Designing a minibinder against a carrier domain from Nitrospinota

The target is a carrier domain-containing protein from Nitrospinota, and the sequence used here may be just one domain of it.

Target sequence: MDIKNFLSRVEELLERDPGSLHAADRLDEIEEWDSLAVVGFLGMVDKHYHVTLDPEKVVNCQTVQNLSELVNTDPT

The binder is an 85-residue helical minibinder.

Starting design: MKKIKEKLEELSKKFLKLMMELMKQGSLEGAIILRGAAIDVKEEFEEILEKVEDEELKKKIKKYISELEDFIEALENQIEELENQ

Predicted starting complex, target first:
């Protein structure tokens, strides 16, 4: 999986400026990452990566890299 | 305006909890219930949007509506797949 492409899709989802997110960024420090952002992220991943993630695992992620790891390690 | 932000957060948290409970089962009934709940929350956000004058809050509510619309579309596809099995 291309991490740059993944970051770009998350930036679009959260309506952040291109290049503003980094893999090490903490989700609890990103204002736009709220309860509905989790819902939107699940929809985005299903649509573009064809993976249905467990919402509990997404909520438990601490960093943007943790999110990418879920998408990368969930078999389809 | 403070009450509106609290209502938005409360609705969002309740929906997320319901989503986590229903998606664990992966059932057709659960997906149908979850779709109905998502539509209800979207309609409540739309009603709140009509009352809000603050541009930043309007933008946030529109983002929430868009995210719910994407999720509802995904649920409709899942329901269709489950019904065809």
């Amino acid at each position: 999986m291309d991490i740059k492409n993944f970051l770009s899709r998350v930036e679009e989802l959260l309506e952040r400026d291109p290049g503003s997110l980094h893999a090490a960024d903490r989700l609890d420090e990103i204002e736009e990452w709220d309860s509905l952002a989790v819902v939107g992220f699940l929809g985005m991943v299903d649509k573009h990566y064809h993976v249905t993630l467990d919402p509990e695992k997404v909520v438990n992620c601490q960093t943007v890299q943790n999110l990418s790891e879920l998408v990368n390690t969930d078999p389809t | 305006m403070k009450k509106i932000k609290e209502k938005l957060e409360e609705l969002s948290k309740k929906f997320l909890k319901l989503m986590m409970e229903l998606m664990k089962q992966g059932s057709l009934e659960g997906a149908i219930i979850l779709r109905g709940a998502a539509i209800d929350v979207k309609e409540e956000f739309e009603e709140i949007l009509e009352k809000v004058e603050d541009e930043e809050l309007k933008k946030k509510i529109k983002k929430y509506i868009s995210e719910l619309e994407d999720f509802i579309e995904a649920l409709e596809n899942q329901i269709e797949e489950l019904e065809n099995q």

The site centers on a helical stretch of the target from Ser35 to Lys47, which presents the nonpolar Leu36, Val39 and Leu42. Pro55, Glu56 and Val59 flank it on one side, and Leu14, Glu15 and Asp34 on the other. The binder meets it mainly with its first and third helices. Every structure and outcome here is a computer prediction, not a laboratory measurement. Each design is compared with the reference, the best design so far.

The binder's Met20, in the first helix, rests on the target's Pro55. How does M20I affect the predicted favorability of binding? It goes up, and this design becomes the reference. Isoleucine keeps Pro55 and also touches the target's Glu56. A stiffer, branched side chain may fit this spot more snugly.

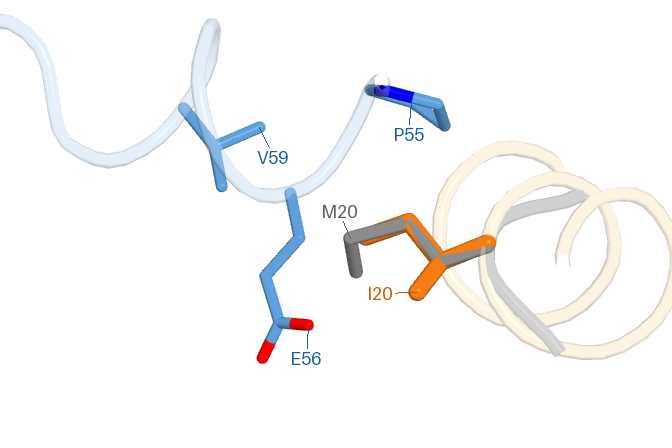
M20I beside the target's Pro55, Glu56 and Val59, with the old side chain gray, the new one orange and target residues blue. Here and below, any dashes link polar atoms that lie close in one sampled model; the text follows the consensus of the predictions, so the two can differ.

Lys13, in the same binder helix, only grazes the target's Ser35. With K13D, would the binder be expected to hold on more firmly? Yes, and the mutation is carried forward. Aspartate hydrogen bonds to Ser35, its short carboxylate apparently well placed for the hydroxyl. The binder's Phe71 and Ala74 also gain contact with the target's Leu42 and Asp46, respectively.

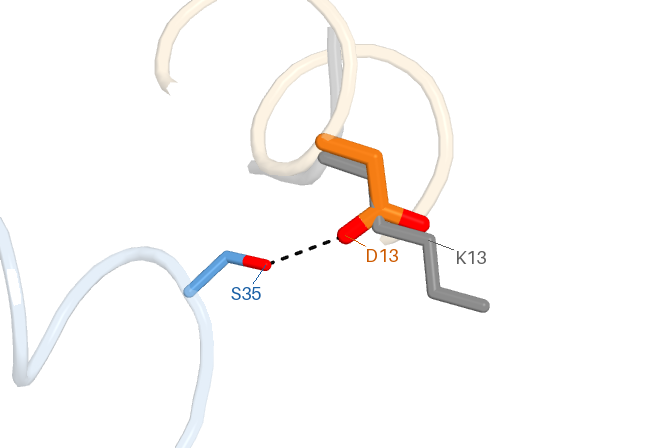
K13D with the target's Ser35.

The binder's Asp13 now holds that hydrogen bond to Ser35. Is D13E predicted to bind more tightly than the reference? No, binding is weaker, so aspartate stays. Glutamate hardly meets Ser35, and the binder's Tyr64 loses its hold on the target's Asp34. Since the charge is the same, the extra carbon probably puts the carboxylate out of position.

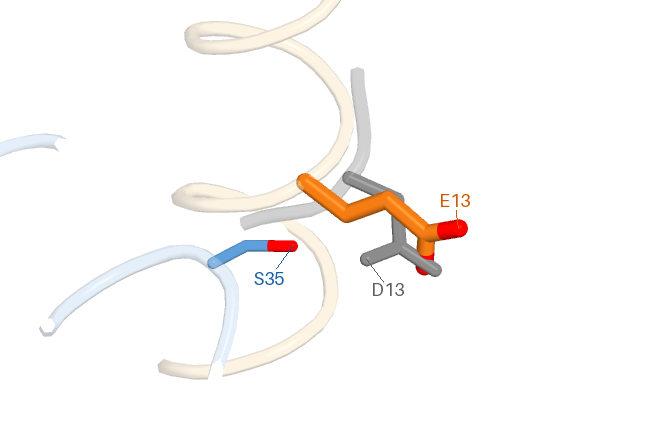
D13E with the target's Ser35.

Phe71, in the binder's third helix, lies against the target's Val39 and Leu42. What does F71A do to predicted binding? It leaves it about as is, and the reference stands. Alanine only brushes Val39 and Gly43, and the binder's Met19 loses Leu42. The contacts do not explain why so much packing can be spared.

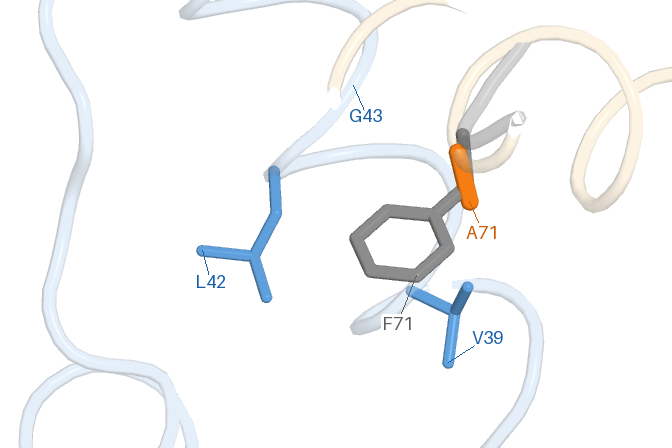
F71A with the target's Val39, Leu42 and Gly43.

The binder's Phe15 meets the target's Val39 from the first helix. Does F15L lose predicted affinity? Yes, a great deal, and it is dropped. Leucine scarcely reaches Val39. It is nonpolar too, so what is missing is probably the length and broad face of the ring.

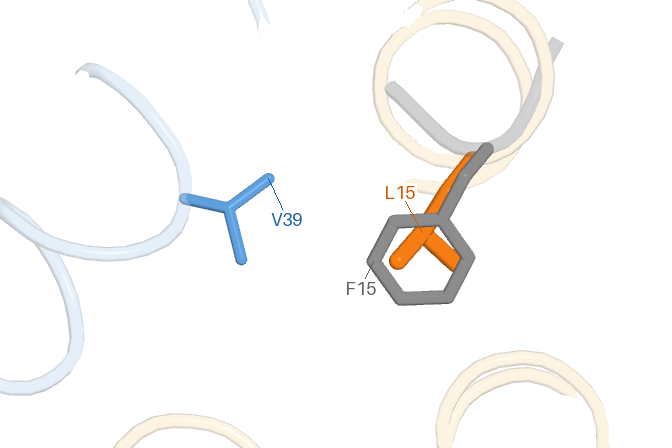
F15L with the target's Val39.

Ala74, in the binder's third helix, touches the target's Asp46. Is A74M a predicted upgrade? Yes, and it joins the reference. Methionine extends over the target's Leu42 and Gly43 as well as Asp46, likely filling room that alanine leaves empty. The binder's Met23 also reaches Leu42, and its Gln78 hydrogen bonds to the target's Thr52.

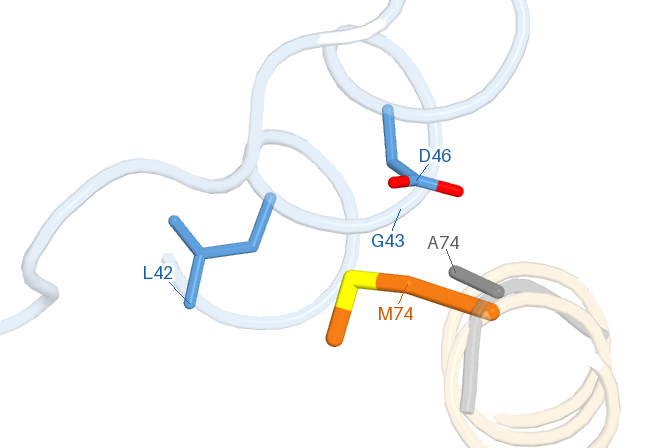
A74M with the target's Leu42, Gly43 and Asp46.

Back at the binder's Phe71, which covers the target's Val39 and Leu42, how does F71W affect the computed favorability of binding? It goes down sharply, so phenylalanine stays. Tryptophan keeps both contacts, adds Gly43 and hydrogen bonds to the backbone of Val39. However, the binder's Met23 loses Leu42 and its Leu68 loses the target's Leu36. Given that alanine is tolerated here, the likely trouble is bulk that disturbs neighboring packing.

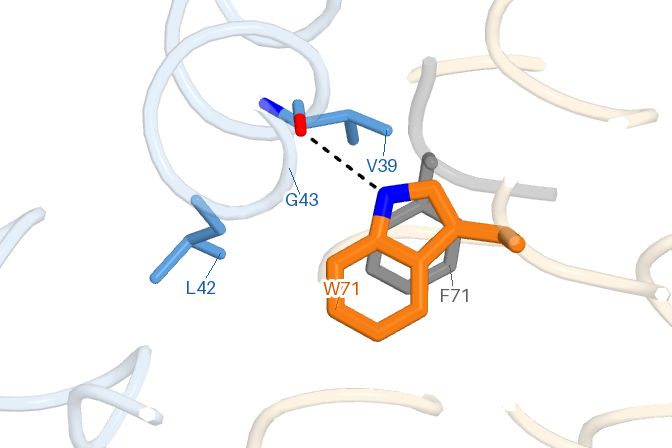
F71W with the target's Val39, Leu42 and Gly43.

Met23, in the binder's first helix, spans the target's Leu42 and Pro55. Would M23Q give a firmer modelled grip? No, a much looser one, and it is set aside. Glutamine retains only Pro55, and the bond from the binder's Gln78 to Thr52 disappears. Although similar in length to methionine, it ends in a polar amide that probably suits this greasy patch poorly.

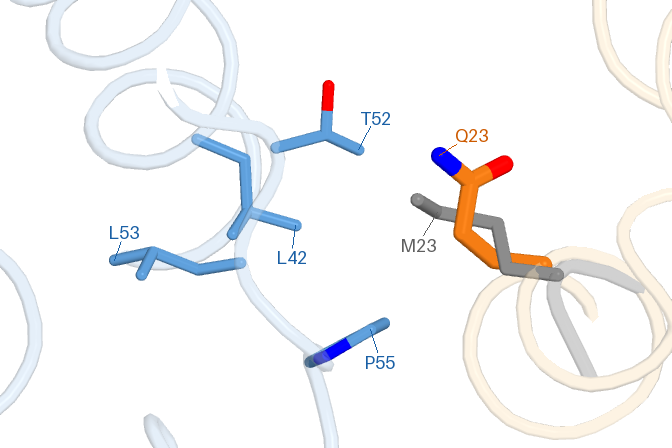
M23Q with the target's Leu42, Thr52, Leu53 and Pro55.

Lys5, near the start of the binder, has no lasting contact with the target. Is K5L predicted to bind more tightly? No, binding is essentially unchanged, and the reference stands. Leucine makes no lasting contact either, which is presumably why the swap matters little.

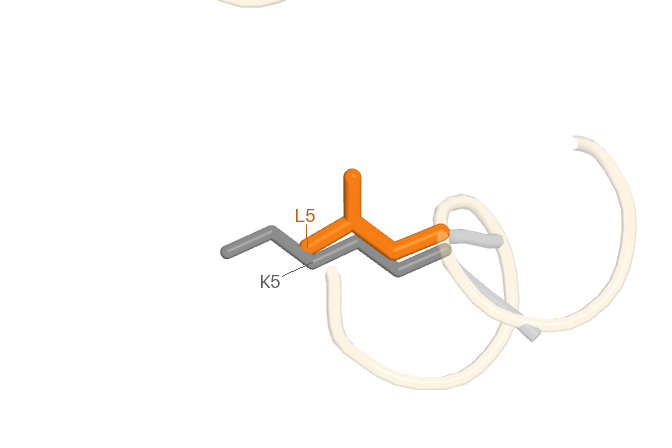
K5L, with no target residue near enough to draw.

Tyr64, in the binder's third helix, hydrogen bonds to the target's Asp34 and lies against both Asp34 and Leu36. What does Y64L do to predicted binding? It erodes it, so the mutation is not kept. Leucine holds only Leu36. The binder's Lys60 and Lys63 form salt bridges with Asp34, but these apparently cannot replace a ring that both packs and donates a hydrogen bond.

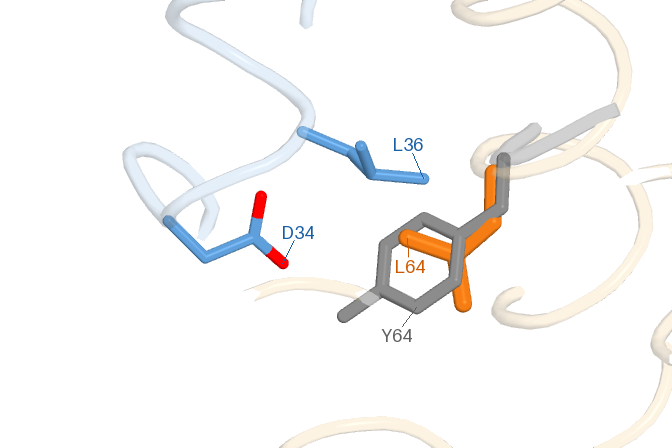
Y64L with the target's Asp34 and Leu36.

In the reference, the binder's Lys24 grazes the target's Glu56, its second-helix Phe45 touches Leu36, and its Met74 covers Leu42, Gly43 and Asp46. Does K24E/F45L/M74F lose predicted affinity? Yes, heavily, and none of the three is kept. Glu24 and Leu45 make no lasting target contact, while Phe74 retains only Asp46. Thinner cover on Leu36 and Leu42 is a plausible cause, as is an acid placed near Glu56, but their effects cannot be separated.

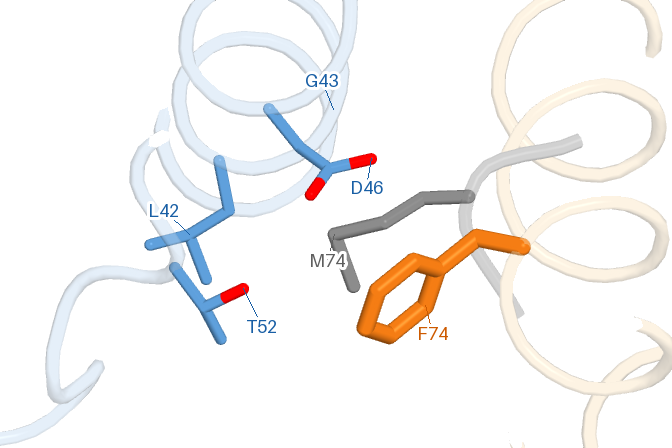
M74F with the target's Leu42, Gly43, Asp46 and Thr52.

The binder's Tyr64 still bridges the target's Asp34 and Leu36. Is Y64W an upgrade in the prediction? Yes, and it becomes the reference. Tryptophan preserves the hydrogen bond to Asp34 and the packing on Leu36, supporting the idea that this position suits an aromatic donor. The binder's Lys60 also pairs with the target's Glu31, and its Lys63 bonds to the backbone of Glu32, which may contribute to the gain.

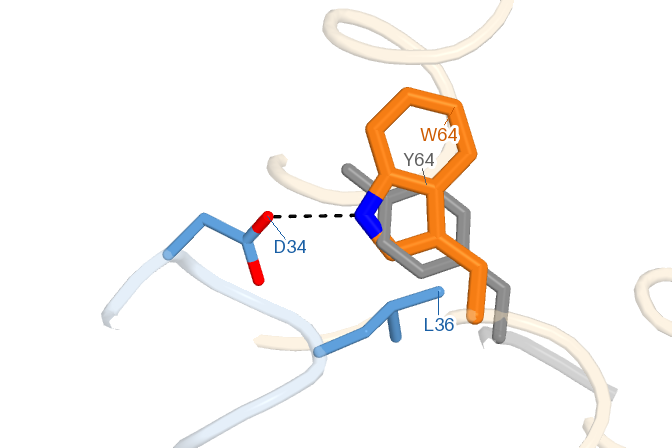
Y64W with the target's Asp34 and Leu36.

Besides that backbone bond, the binder's Lys63 touches the target's Leu14, Glu15 and Glu32 and forms a salt bridge with Asp34. How does K63R affect the predicted favorability of binding? It is essentially unaffected, so lysine stays. Arginine gives up the backbone bond but keeps the packing and the salt bridge. Either long, positive side chain seems to suit this acidic edge.

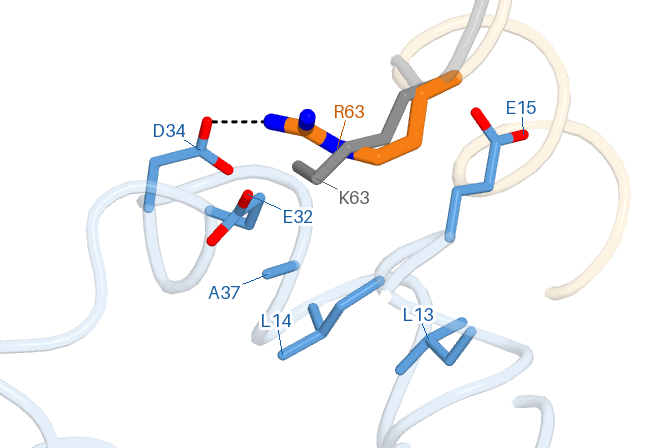
K63R with the target's Leu13, Leu14, Glu15, Glu32, Asp34 and Ala37.

The binder's Asp13 bonds to Ser35, and its Lys63 lies along that acidic edge. Its third-helix Glu67 touches the target's Leu36, Ala37 and Gly40 and bonds to the backbone of Ala37, while sitting near the like-charged Asp34. With D13S/K63M/E67V, would the binder be expected to hold on more firmly? No, far less firmly, and the reference stands. The binder shifts on the target. Its Ser13 hardly reaches Ser35, its Met63 only skims the target's Leu13, and its Val67 meets Val39. Losing several polar anchors together may be responsible, though no single mutation can be blamed.

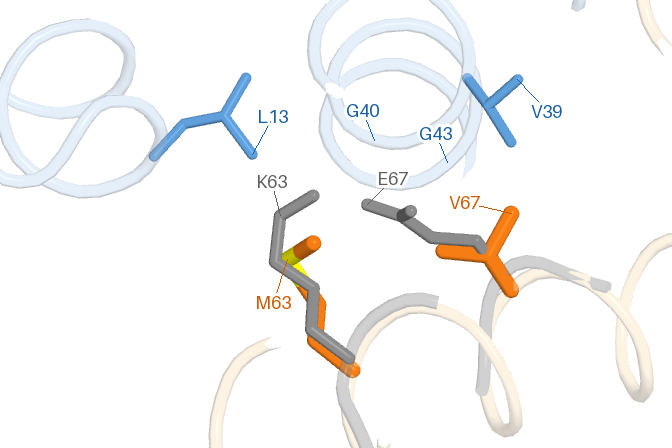
E67V and K63M with the target's Leu13, Val39, Gly40 and Gly43, the old binder superimposed on the new pose.

The binder's Phe15 rests on Val39, its Glu67 on Leu36, Ala37 and Gly40, and its Met74 on Leu42, Gly43 and Asp46. Is F15M/E67S/M74K predicted to bind more tightly? No, binding is much weaker, and all three are dropped. The binder again shifts. Met15 has no lasting target contact, Ser67 just brushes Gly40, and Lys74 keeps only Asp46. The loss of nonpolar packing echoes F15L, but this design cannot apportion the damage.

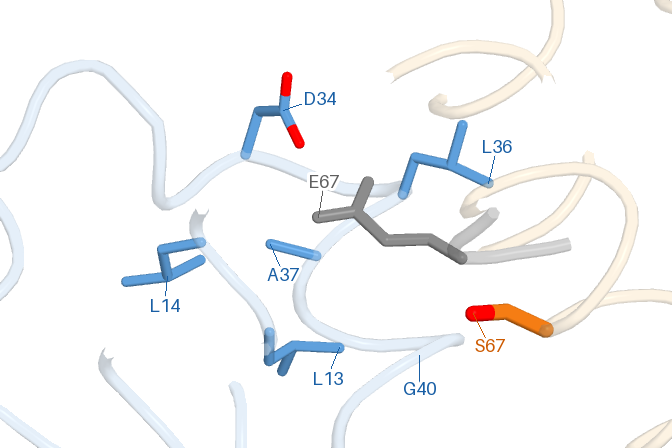
E67S with the target's Leu13, Leu14, Asp34, Leu36, Ala37 and Gly40.

The binder's first-helix Met19 lies against the target's Val39, Leu42 and Pro55, its Trp64 holds Asp34 and Leu36, and its Glu67 still sits near Asp34. What does M19A/W64Y/E67G do to predicted binding? It boosts it, and all three enter the reference. Ala19 only grazes Pro55 and Gly67 only grazes Gly40, while the restored Tyr64 holds Asp34 and Leu36. The binder's Ile20 gains the target's Val59, and its Asp70 pairs with Lys47. Smaller side chains may let the helices settle, and removing Glu67 may ease charge repulsion, but no one mutation can take the credit.

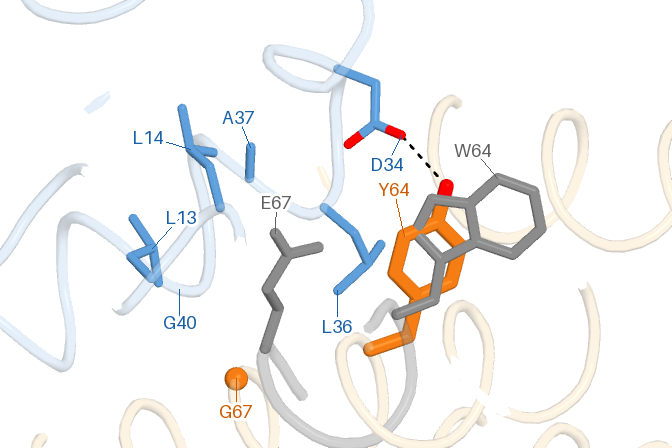
E67G and W64Y with the target's Leu13, Leu14, Asp34, Leu36, Ala37 and Gly40.

In this new reference, the binder's Lys63 touches the target's Leu14 and Glu15. Does K63R lose predicted affinity in this setting? No, affinity is preserved, and lysine stays. Arginine adds a contact with the target's Glu32 to no clear benefit, again suggesting that the two are interchangeable here.

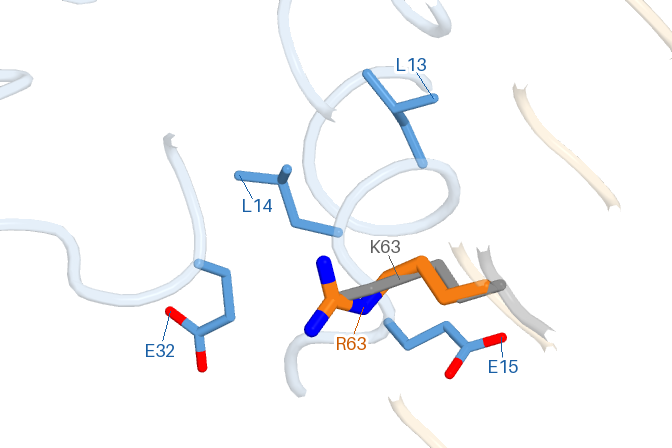
K63R with the target's Leu13, Leu14, Glu15 and Glu32.

The best design overall carries K13D/M19A/M20I/E67G/A74M, with position 64 back at its original tyrosine. It is predicted to bind far better than the starting design, and its interface is modelled with confidence.

Final design: MKKIKEKLEELSDKFLKLAIELMKQGSLEGAIILRGAAIDVKEEFEEILEKVEDEELKKKIKKYISGLEDFIEMLENQIEELENQ

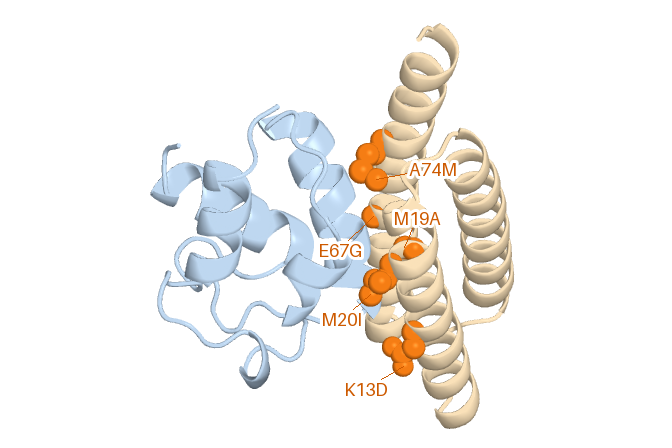
The final complex, with the target pale blue, the binder pale orange and side chains that differ from the start shown as orange spheres.

The predictions favor a binder that covers the target's nonpolar surface with well-sized side chains: Phe15 on Val39, Ile20 and Met23 around Pro55, and Met74 over Leu42. The binder's Leu16 also packs against Val38 and Val59, and its Phe45 and Leu68 against Leu36, though these were never varied alone. Around that surface, the predictions favor a short aspartate at binder position 13 for Ser35, an aromatic hydrogen bond donor at 64 for Asp34 and Leu36, and lysine or arginine at 63 along the acidic edge. Small residues at 19 and 67 are favored as part of a combination, and position 71 accepts phenylalanine or alanine.

The choices to avoid, by these predictions, are glutamate at binder position 13, leucine at 15 or 64, polar glutamine at 23 and bulky tryptophan at 71. Fit appears to matter more than added contacts, because a side chain that touches more of the target can still disturb its neighbors.